# Side-chain replacements in a nanobody against a cyclic nucleotide-binding domain

The target was a cyclic nucleotide-binding domain-containing protein from Hyphomicrobiales: MNRLTFRKGETISQRDTALTSLMIGRSGVVAIDERDDNETLELSRLAPGDFFGERGVLLGALEFADYRALTAAVIYEVPKDKIAQIMRERPAIAEELALLLDNRTRAEEALHRDDHPHASAHQLALSKRIRQLSMV

The starting nanobody, numbered sequentially rather than by an antibody scheme, was: EVQLVESGGGQVETGGSLRLSCQASGSTSSITNMAWFRQRPGKEREFVATIDFDVGLITYGSSVKGRFTISRDNAKSTVYLQMNSLKPEDTAVYYCYAVTRRSESWGQGTQVTVSS

A model of the two together, with the target as the first chain:
């Protein structure tokens, strides 16, 4: 697990990138932005405990949006090989990640509504467990 | 560029089994992940199973876990979906999905119909 730091306004991840790590917010707020040549639209925000990169880790898929530090932010980066190890050893975590992937891919198919769900207490507990299991 | 062709769909009774195949062609050495999605009547396309070619990570959707198995033939760019204990709710068009570093590809889909 790597600890990454970003200043306010820095790009954390660009769209059309296949992330190979789960990115867990430790502190700060992360904006999810859709871009085209004419405008930027903030789709949603991630608070501490939220995570992204599951599309790349689980599906190999490219991110559809930019991730930007809205405030100074700290992100924990958990590599795919570590995620694979955790999922093999902890079937309940694997089930929770699969459910999250299913929910997020269905929301994307429904044309990117602004109602991007905030992390539930269940999802925050999941990210905390993954972070703790990935510490060396 | 990668092209995907699904096969093995058809009609089967509740409790039965089917095996779907997806053969990739074209730039197949660049594939990093393959997956199955499905679209049930009137629903959004949903995740069924995925396999990562790098670390071997396999993930299933909750509605199919324990009944469906994804596998690959390493000698061919082919993945399979073994579907057991089929239910009427599994009736859908099943799509193969593949990812390379630069793109994603979808098959045309194969119909699976599970009768009562």
């Amino acid at each position: 697990m790597n600890r990454l730091t970003f200043r306010k306004g820095e790009t954390i991840s660009q769209r059309d990138t296949a992330l190979t790590s789960l990115m867990i917010g430790r502190s700060g707020v992360v904006a999810i932005d859709e871009r085209d040549d004419n405008e930027t639209l903030e789709l949603s925000r991630l608070a501490p405990g939220d995570f992204f990169g599951e599309r790349g880790v689980l599906l190999g898929a490219l991110e559809f949006a930019d991730y930007r530090a809205l405030t100074a932010a700290v992100i924990y980066e958990v590599p795919k090989d570590k995620i694979a190890q955790i999922m093999r050893e902890r079937p309940a975590i694997a089930e929770e990640l699969a459910l999250l992937l299913d929910n997020r891919t269905r929301a994307e198919e429904a044309l990117h509504r602004d109602d991007h769900p905030h992390a539930s207490a269940h999802q925050l507990a999941l990210s905390k467990r993954i972070r703790q299991l990935s510490m060396v | 560029e990668v092209q995907l062709v699904e096969s093995g769909g058809g009609q089967v009774e509740t409790g039965g089994s089917l095996r779907l195949s997806c053969q990739a062609s074209g730039s197949t050495s660049s594939i990093t992940n393959m997956a199955w999605f499905r679209q049930r009547p009137g629903k959004e396309r949903e995740f069924v199973a995925t396999i990562d070619f790098d670390v071997g990570l396999i993930t299933y959707g909750s509605s199919v876990k324990g009944r469906f198995t994804i596998s690959r033939d390493n000698a061919k760019s082919t993945v399979y979906l073994q579907m057991n204990s089929l239910k009427p709710e599994d009736t859908a068009v099943y799509y193969c999905y593949a990812v390379t570093r630069r793109s994603e590809s979808w098959g045309q889909g194969t119909q699976v119909t599970v009768s009562s």

All structures and binding outcomes described here were predicted by computation, not measured.

## Round 1: A35F

The first replacement was A35F, and predicted binding worsened sharply. Ala35, in the binder's CDR1, had only grazed target Leu59, and with phenylalanine the complex could not be modeled reliably. The ring probably needed more room than the site offered. The starting design remained the incumbent, the best design so far.

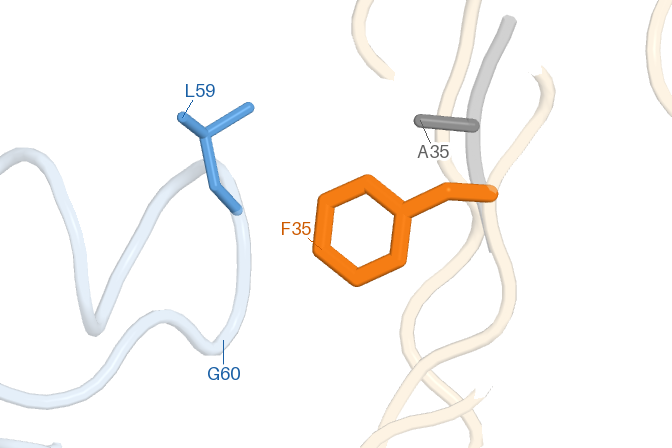
A35F is shown near target Leu59 and Gly60, with the old side chain gray, the new one orange and target residues blue. Here and below, any dashes link polar atoms that lie close in one sampled model; some don't hold up in repeat predictions, and the text doesn't count them.

## Round 2: D52I

Predicted binding by the D52I variant trailed far behind that of the incumbent. Asp52, in CDR2, had rested against target Lys80 and formed a salt bridge with it. Isoleucine cannot pair with a charge, which may explain why no dependable binding orientation emerged.

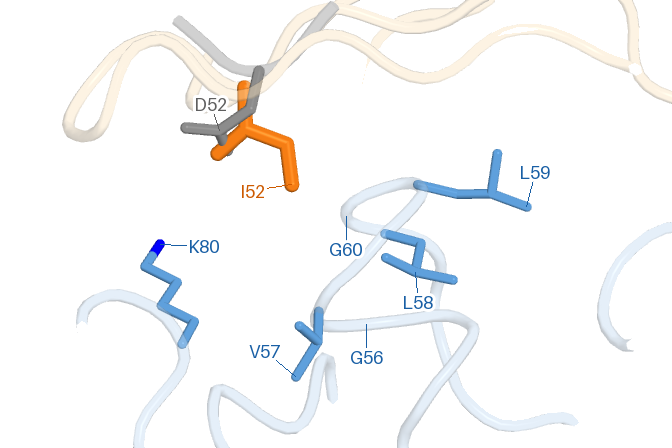
D52I is shown with target Lys80 and the stretch from Gly56 to Gly60.

## Round 3: D52N, F53Y and V55I

With D52N, F53Y and V55I, the binder was predicted to bind much less tightly. In its CDR2, Phe53 had made no consistent target contact, while Val55 had lain against target Lys80 and Asp81. The variant's placement was uncertain. Neutralizing Asp52 was a plausible cause, given round 2, but the three effects could not be separated.

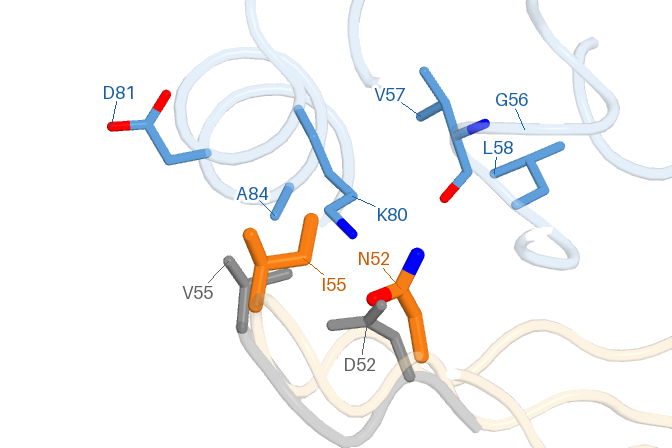
V55I and D52N are shown near target Lys80, Asp81 and Ala84, with the variant laid onto the earlier design's pose.

## Round 4: N33R, T50V and R102G

When N33R, T50V and R102G were modeled, the complex was strongly destabilized and lacked a well-defined arrangement. Binder Asn33 had contacted target Leu59 and Gly60. Binder Thr50 had touched the same leucine and hydrogen-bonded to the backbone of target Leu58, while binder Arg102 had only brushed target Leu62. Valine lacks threonine's hydroxyl and arginine is much longer than asparagine, so either might have contributed.

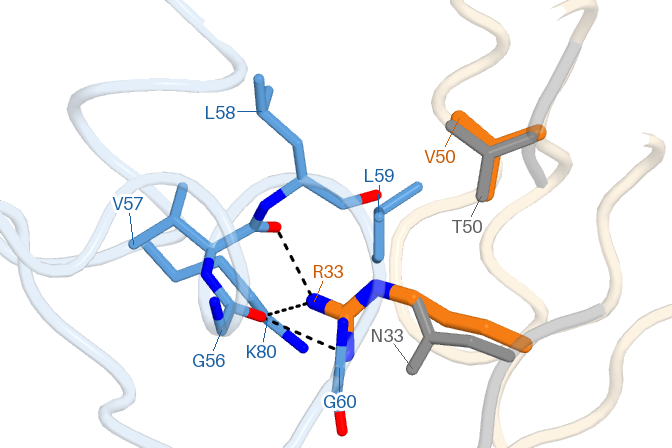
N33R and T50V are shown with target Leu58, Leu59, Gly60 and nearby residues.

## Round 5: V55G

The next replacement was V55G, and computed binding fell steeply. Glycine removed the side chain that had met target Lys80 and Asp81, and no reliable complex was found. Lost contact surface, a more flexible CDR2, or both could have been responsible.

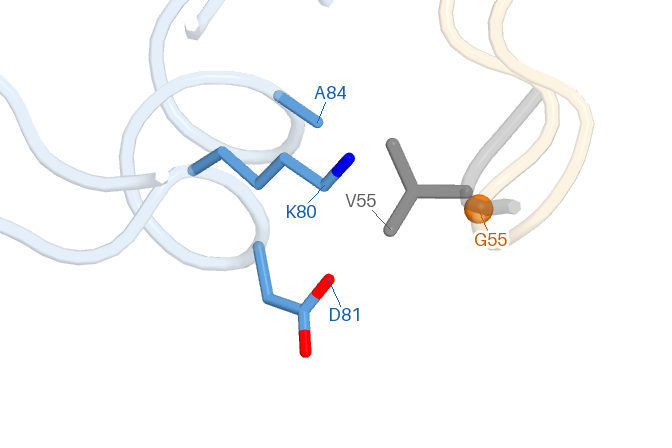
V55G is shown beside target Lys80, Asp81 and Ala84.

## Round 6: T59R

Predicted binding by the T59R variant fell far short of the incumbent's. The binder's Thr59, in CDR2, had sat against Ala98 in a target helix. With arginine the docking became uncertain, suggesting that a long, charged side chain suited this small nonpolar contact poorly.

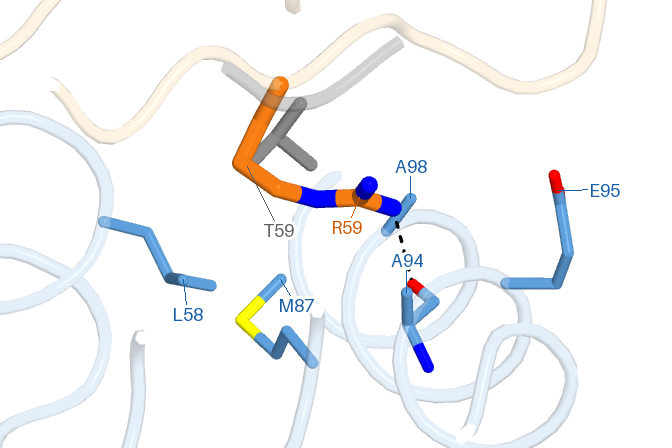
T59R is shown near target Ala94, Glu95 and Ala98.

## Round 7: Y97A

With Y97A, the binder was expected to hold the target far more weakly. Tyr97, at the base of CDR3, had made only glancing contact with target Leu59 and Ala61, yet the alanine variant had no trustworthy placement. Such light contacts did not explain the loss. The ring may have supported the binder's own structure.

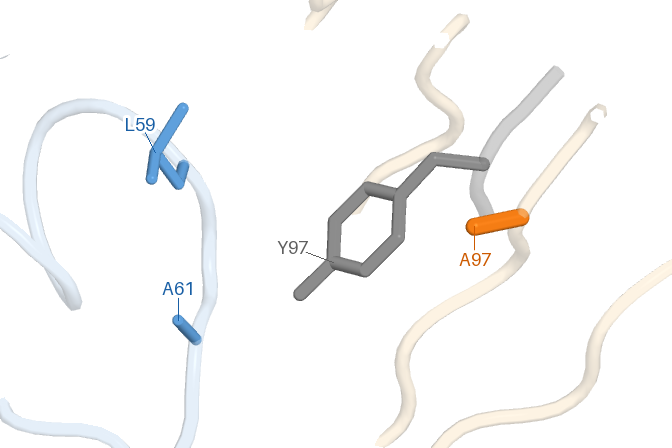
Y97A is shown with target Leu59 and Ala61.

## Round 8: Y97N

When Y97N was modeled, the complex was greatly destabilized, again without a settled orientation. Asparagine offered a polar group near target Leu59 and Ala61 but no ring. Together with round 7, this suggested that tyrosine's aromatic bulk mattered more than its polarity.

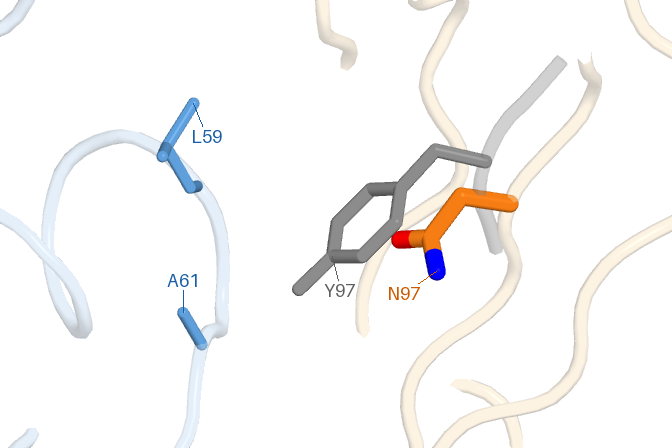
Y97N is shown beside target Leu59 and Ala61.

## Round 9: V99I

This round tested V99I, and predicted binding deteriorated markedly. Val99, in CDR3, had pressed against target Gly60, whereas the isoleucine variant could not be positioned with confidence. Contact with glycine means close approach to the backbone, so even one extra carbon may have been too much.

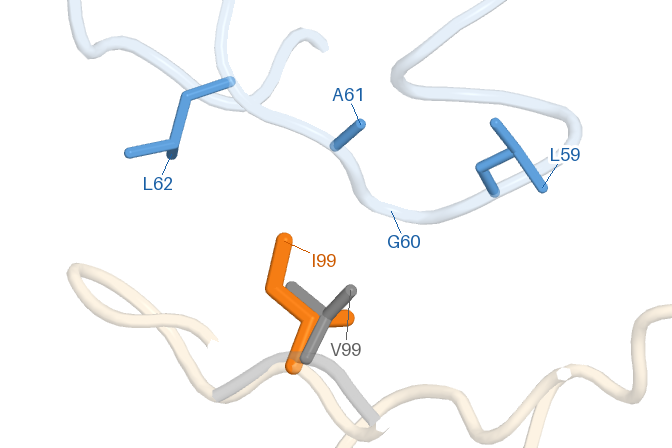
V99I is shown with the target stretch from Leu59 to Leu62.

## Round 10: N33I

Computed binding by the N33I variant lagged far behind that of the incumbent, which was still the starting design. Binder Asn33 had lain against target Leu59 and Gly60, and isoleucine left the complex ill defined. A branched hydrocarbon probably suited the polar backbone there less well than an amide.

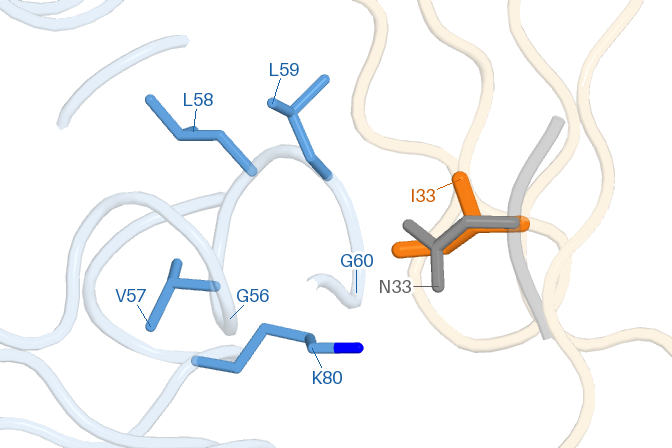
N33I is shown near target Leu58, Leu59 and Gly60.

## Round 11: V55I, Y97F and E104Q

With V55I, Y97F and E104Q, the binder was predicted to bind more tightly, and this variant became the incumbent. Binder Ile55 kept the contact with target Lys80 but not Asp81. Phe97 settled against target Ala61, which tyrosine had only skimmed. In CDR3, Glu104 had lacked a stable contact, whereas Gln104 met target Ala61 and Leu62 and hydrogen-bonded to the latter's backbone.

Elsewhere, binder Asn33 gained a hydrogen bond to the backbone of target Leu59, and binder Asp52 lost its close packing with Lys80 but kept the salt bridge. A better fit to the target loop plausibly helped, although no single replacement could be credited.

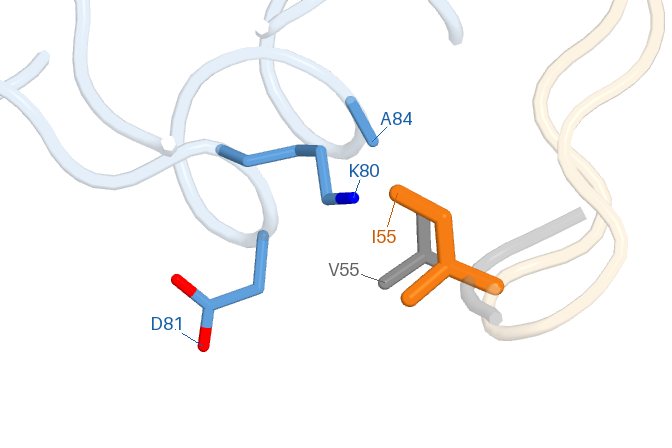
V55I is shown with target Lys80, Asp81 and Ala84.

## Round 12: N33T

When N33T was modeled on the new incumbent, the complex was severely destabilized and its geometry became uncertain. Binder Asn33 had contacted target Leu59 and Gly60 and hydrogen-bonded to the Leu59 backbone. Threonine is polar but shorter and, like isoleucine, branched near the main chain. The site therefore seemed to need asparagine's reach and shape.

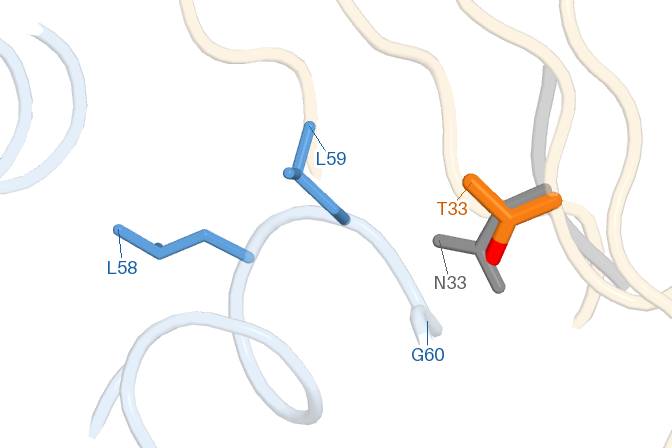
N33T is shown beside target Leu58, Leu59 and Gly60.

## Round 13: A35S

The next replacement was A35S, and predicted binding improved, so it was carried forward. Serine, like alanine, only grazed target Leu59, leaving the gain unexplained by contacts. Its small size was consistent with the crowding inferred for phenylalanine in round 1.

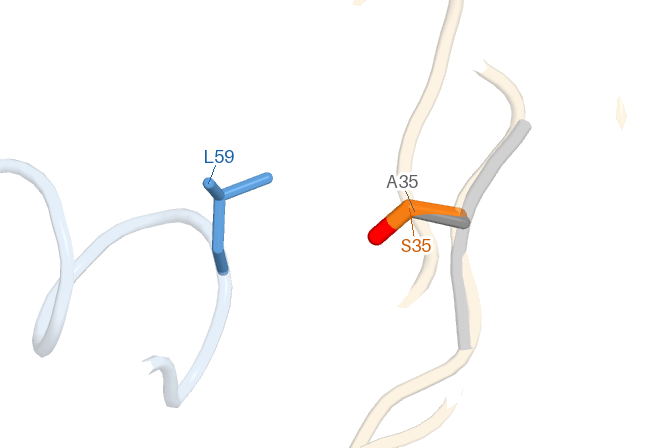
A35S is shown with target Leu59.

## Round 14: V99T

Predicted binding by the V99T variant surpassed that of the incumbent, which it replaced. Binder Val99 had by then been touching target Gly60 and Ala61. Threonine kept both contacts and added hydrogen bonds to the backbone of target Leu59 and Gly60, while binder Asn33 switched its backbone partner from Leu59 to Leu58. Unlike isoleucine, threonine is close to valine in size, so it probably supplied a useful hydroxyl without crowding.

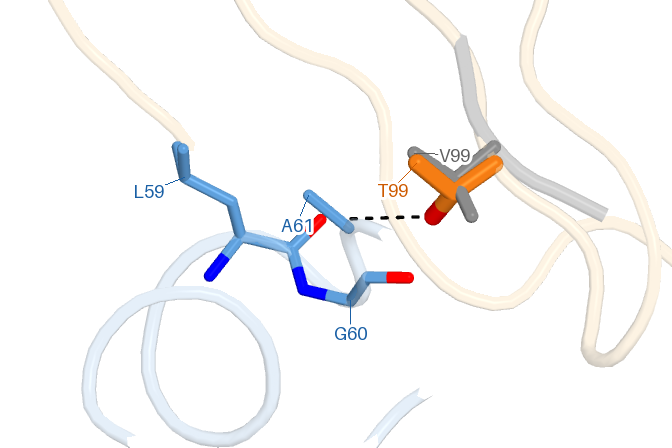
V99T is shown with target Leu59, Gly60 and Ala61.

## Round 15: L57A

With L57A, the binder was predicted to bind far less tightly. Leu57, in CDR2, had covered Ala84 and Met87 on a target helix, whereas alanine scarcely reached Ala84, and the binder shifted. Its Thr32 gained contacts with target Leu59 and Gly60, and its Arg45 traded a salt bridge with target Glu109 for one with Asp102. Binder Phe37 and Glu44 lost contact with target Leu59 and Arg106, respectively. The leucine thus seemed to be a hydrophobic anchor for the whole interface.

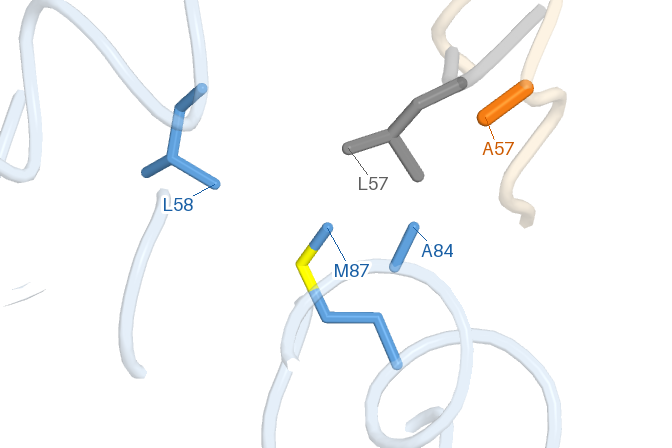
L57A is shown near target Leu58, Ala84 and Met87.

## Round 16: N33R, T59W and T99W

When N33R, T59W and T99W were modeled, the complex was heavily destabilized and no convincing arrangement remained. Binder Asn33 and Thr99 had hydrogen-bonded to the target backbone from Leu58 to Gly60, and binder Thr59 had met target Ala98. All three replacements added bulk at close contacts, making crowding likely, though its source was not isolated.

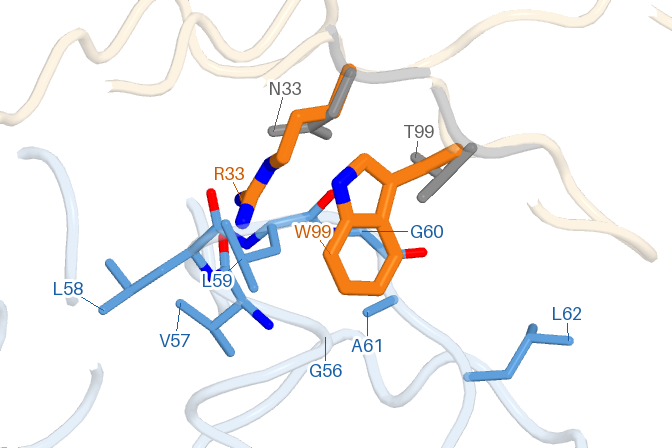
N33R and T99W are shown with target Gly56 to Leu62, with the variant laid onto the earlier design's pose.

## Round 17: T50L, F97V and R101V

This round combined T50L, F97V and R101V, and predicted binding dropped sharply, with no reliable docking. Binder Thr50 had contacted target Leu59, and binder Phe97 target Ala61. Binder Arg101 had only brushed target Ala18, Thr20 and Leu62. Loss of the ring echoed rounds 7 and 8, but the other replacements may also have contributed.

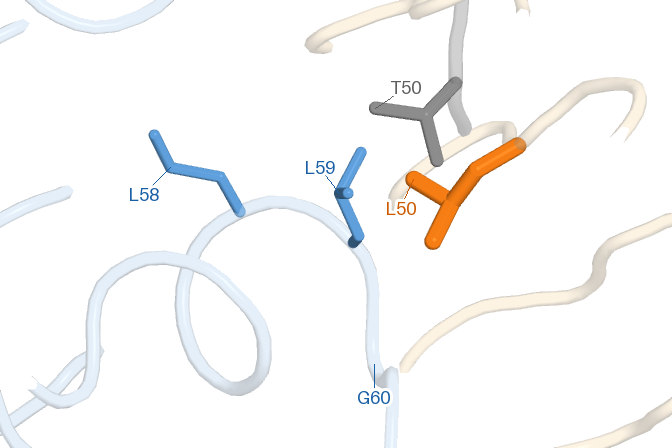
T50L is shown beside target Leu58, Leu59 and Gly60.

## Round 18: S103D

Predicted binding by the S103D variant resembled that of the incumbent, which was retained. Serine and aspartate both made only marginal contact with target Leu62, so this CDR3 position was probably peripheral enough to tolerate the charge.

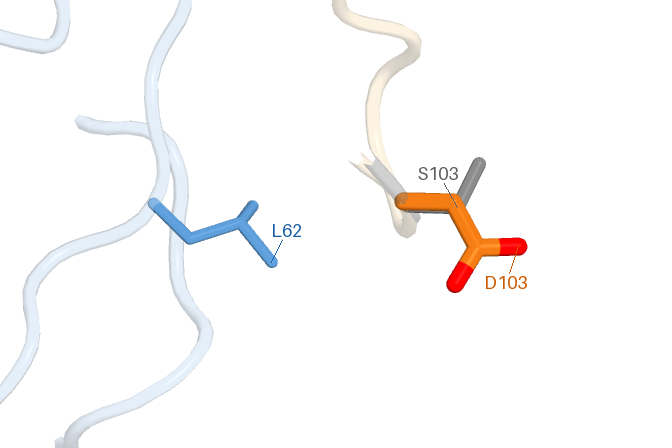
S103D is shown with target Leu62.

## What the predictions favored

The best design came from round 14 and carried A35S, V55I, Y97F, V99T and E104Q. Its interface was modeled with confidence, and its predicted binding far exceeded that of the starting design.

Its sequence was: EVQLVESGGGQVETGGSLRLSCQASGSTSSITNMSWFRQRPGKEREFVATIDFDIGLITYGSSVKGRFTISRDNAKSTVYLQMNSLKPEDTAVYYCFATTRRSQSWGQGTQVTVSS

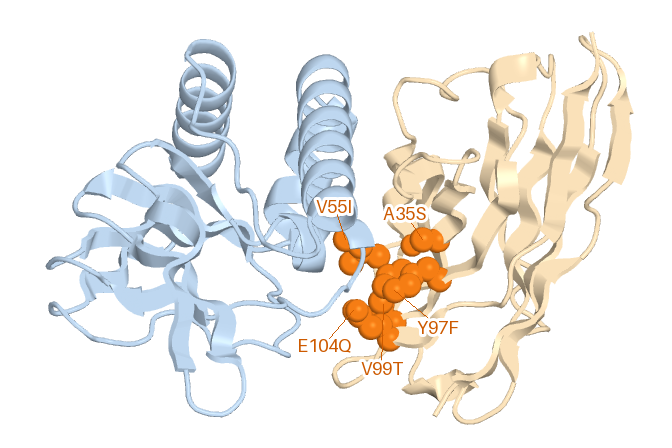
The whole final complex is shown with the target pale blue, the binder pale orange and side chains that differ from the start as orange spheres.

Along the target stretch from Leu58 to Leu62, the predictions favored compact, neutral side chains able to hydrogen-bond to backbone: binder Asn33, Thr99 and Gln104, the last tested only in combination. They also favored an aromatic ring at binder position 97 and a small residue, preferably serine, at 35.

In CDR2, they favored Asp52 to pair with target Lys80, valine or isoleucine at 55 beside it, and Leu57 to cover target Ala84 and Met87. Binder Thr50 and Thr59 remained against target Leu59 and Ala98, respectively.

The framework contacts were never varied. Binder Phe37 and Phe47 met target Leu59, binder Arg45 formed a salt bridge with target Glu109, and binder Glu44 and Glu46 lay against target Arg106, although Glu46 also sat near the like-charged target Asp102.

The predictions argued against replacing the binder's Asn33, adding much bulk at 35 or 59, enlarging 99 even slightly, removing the charge at 52, or trimming the side chains at 55, 57 and 97.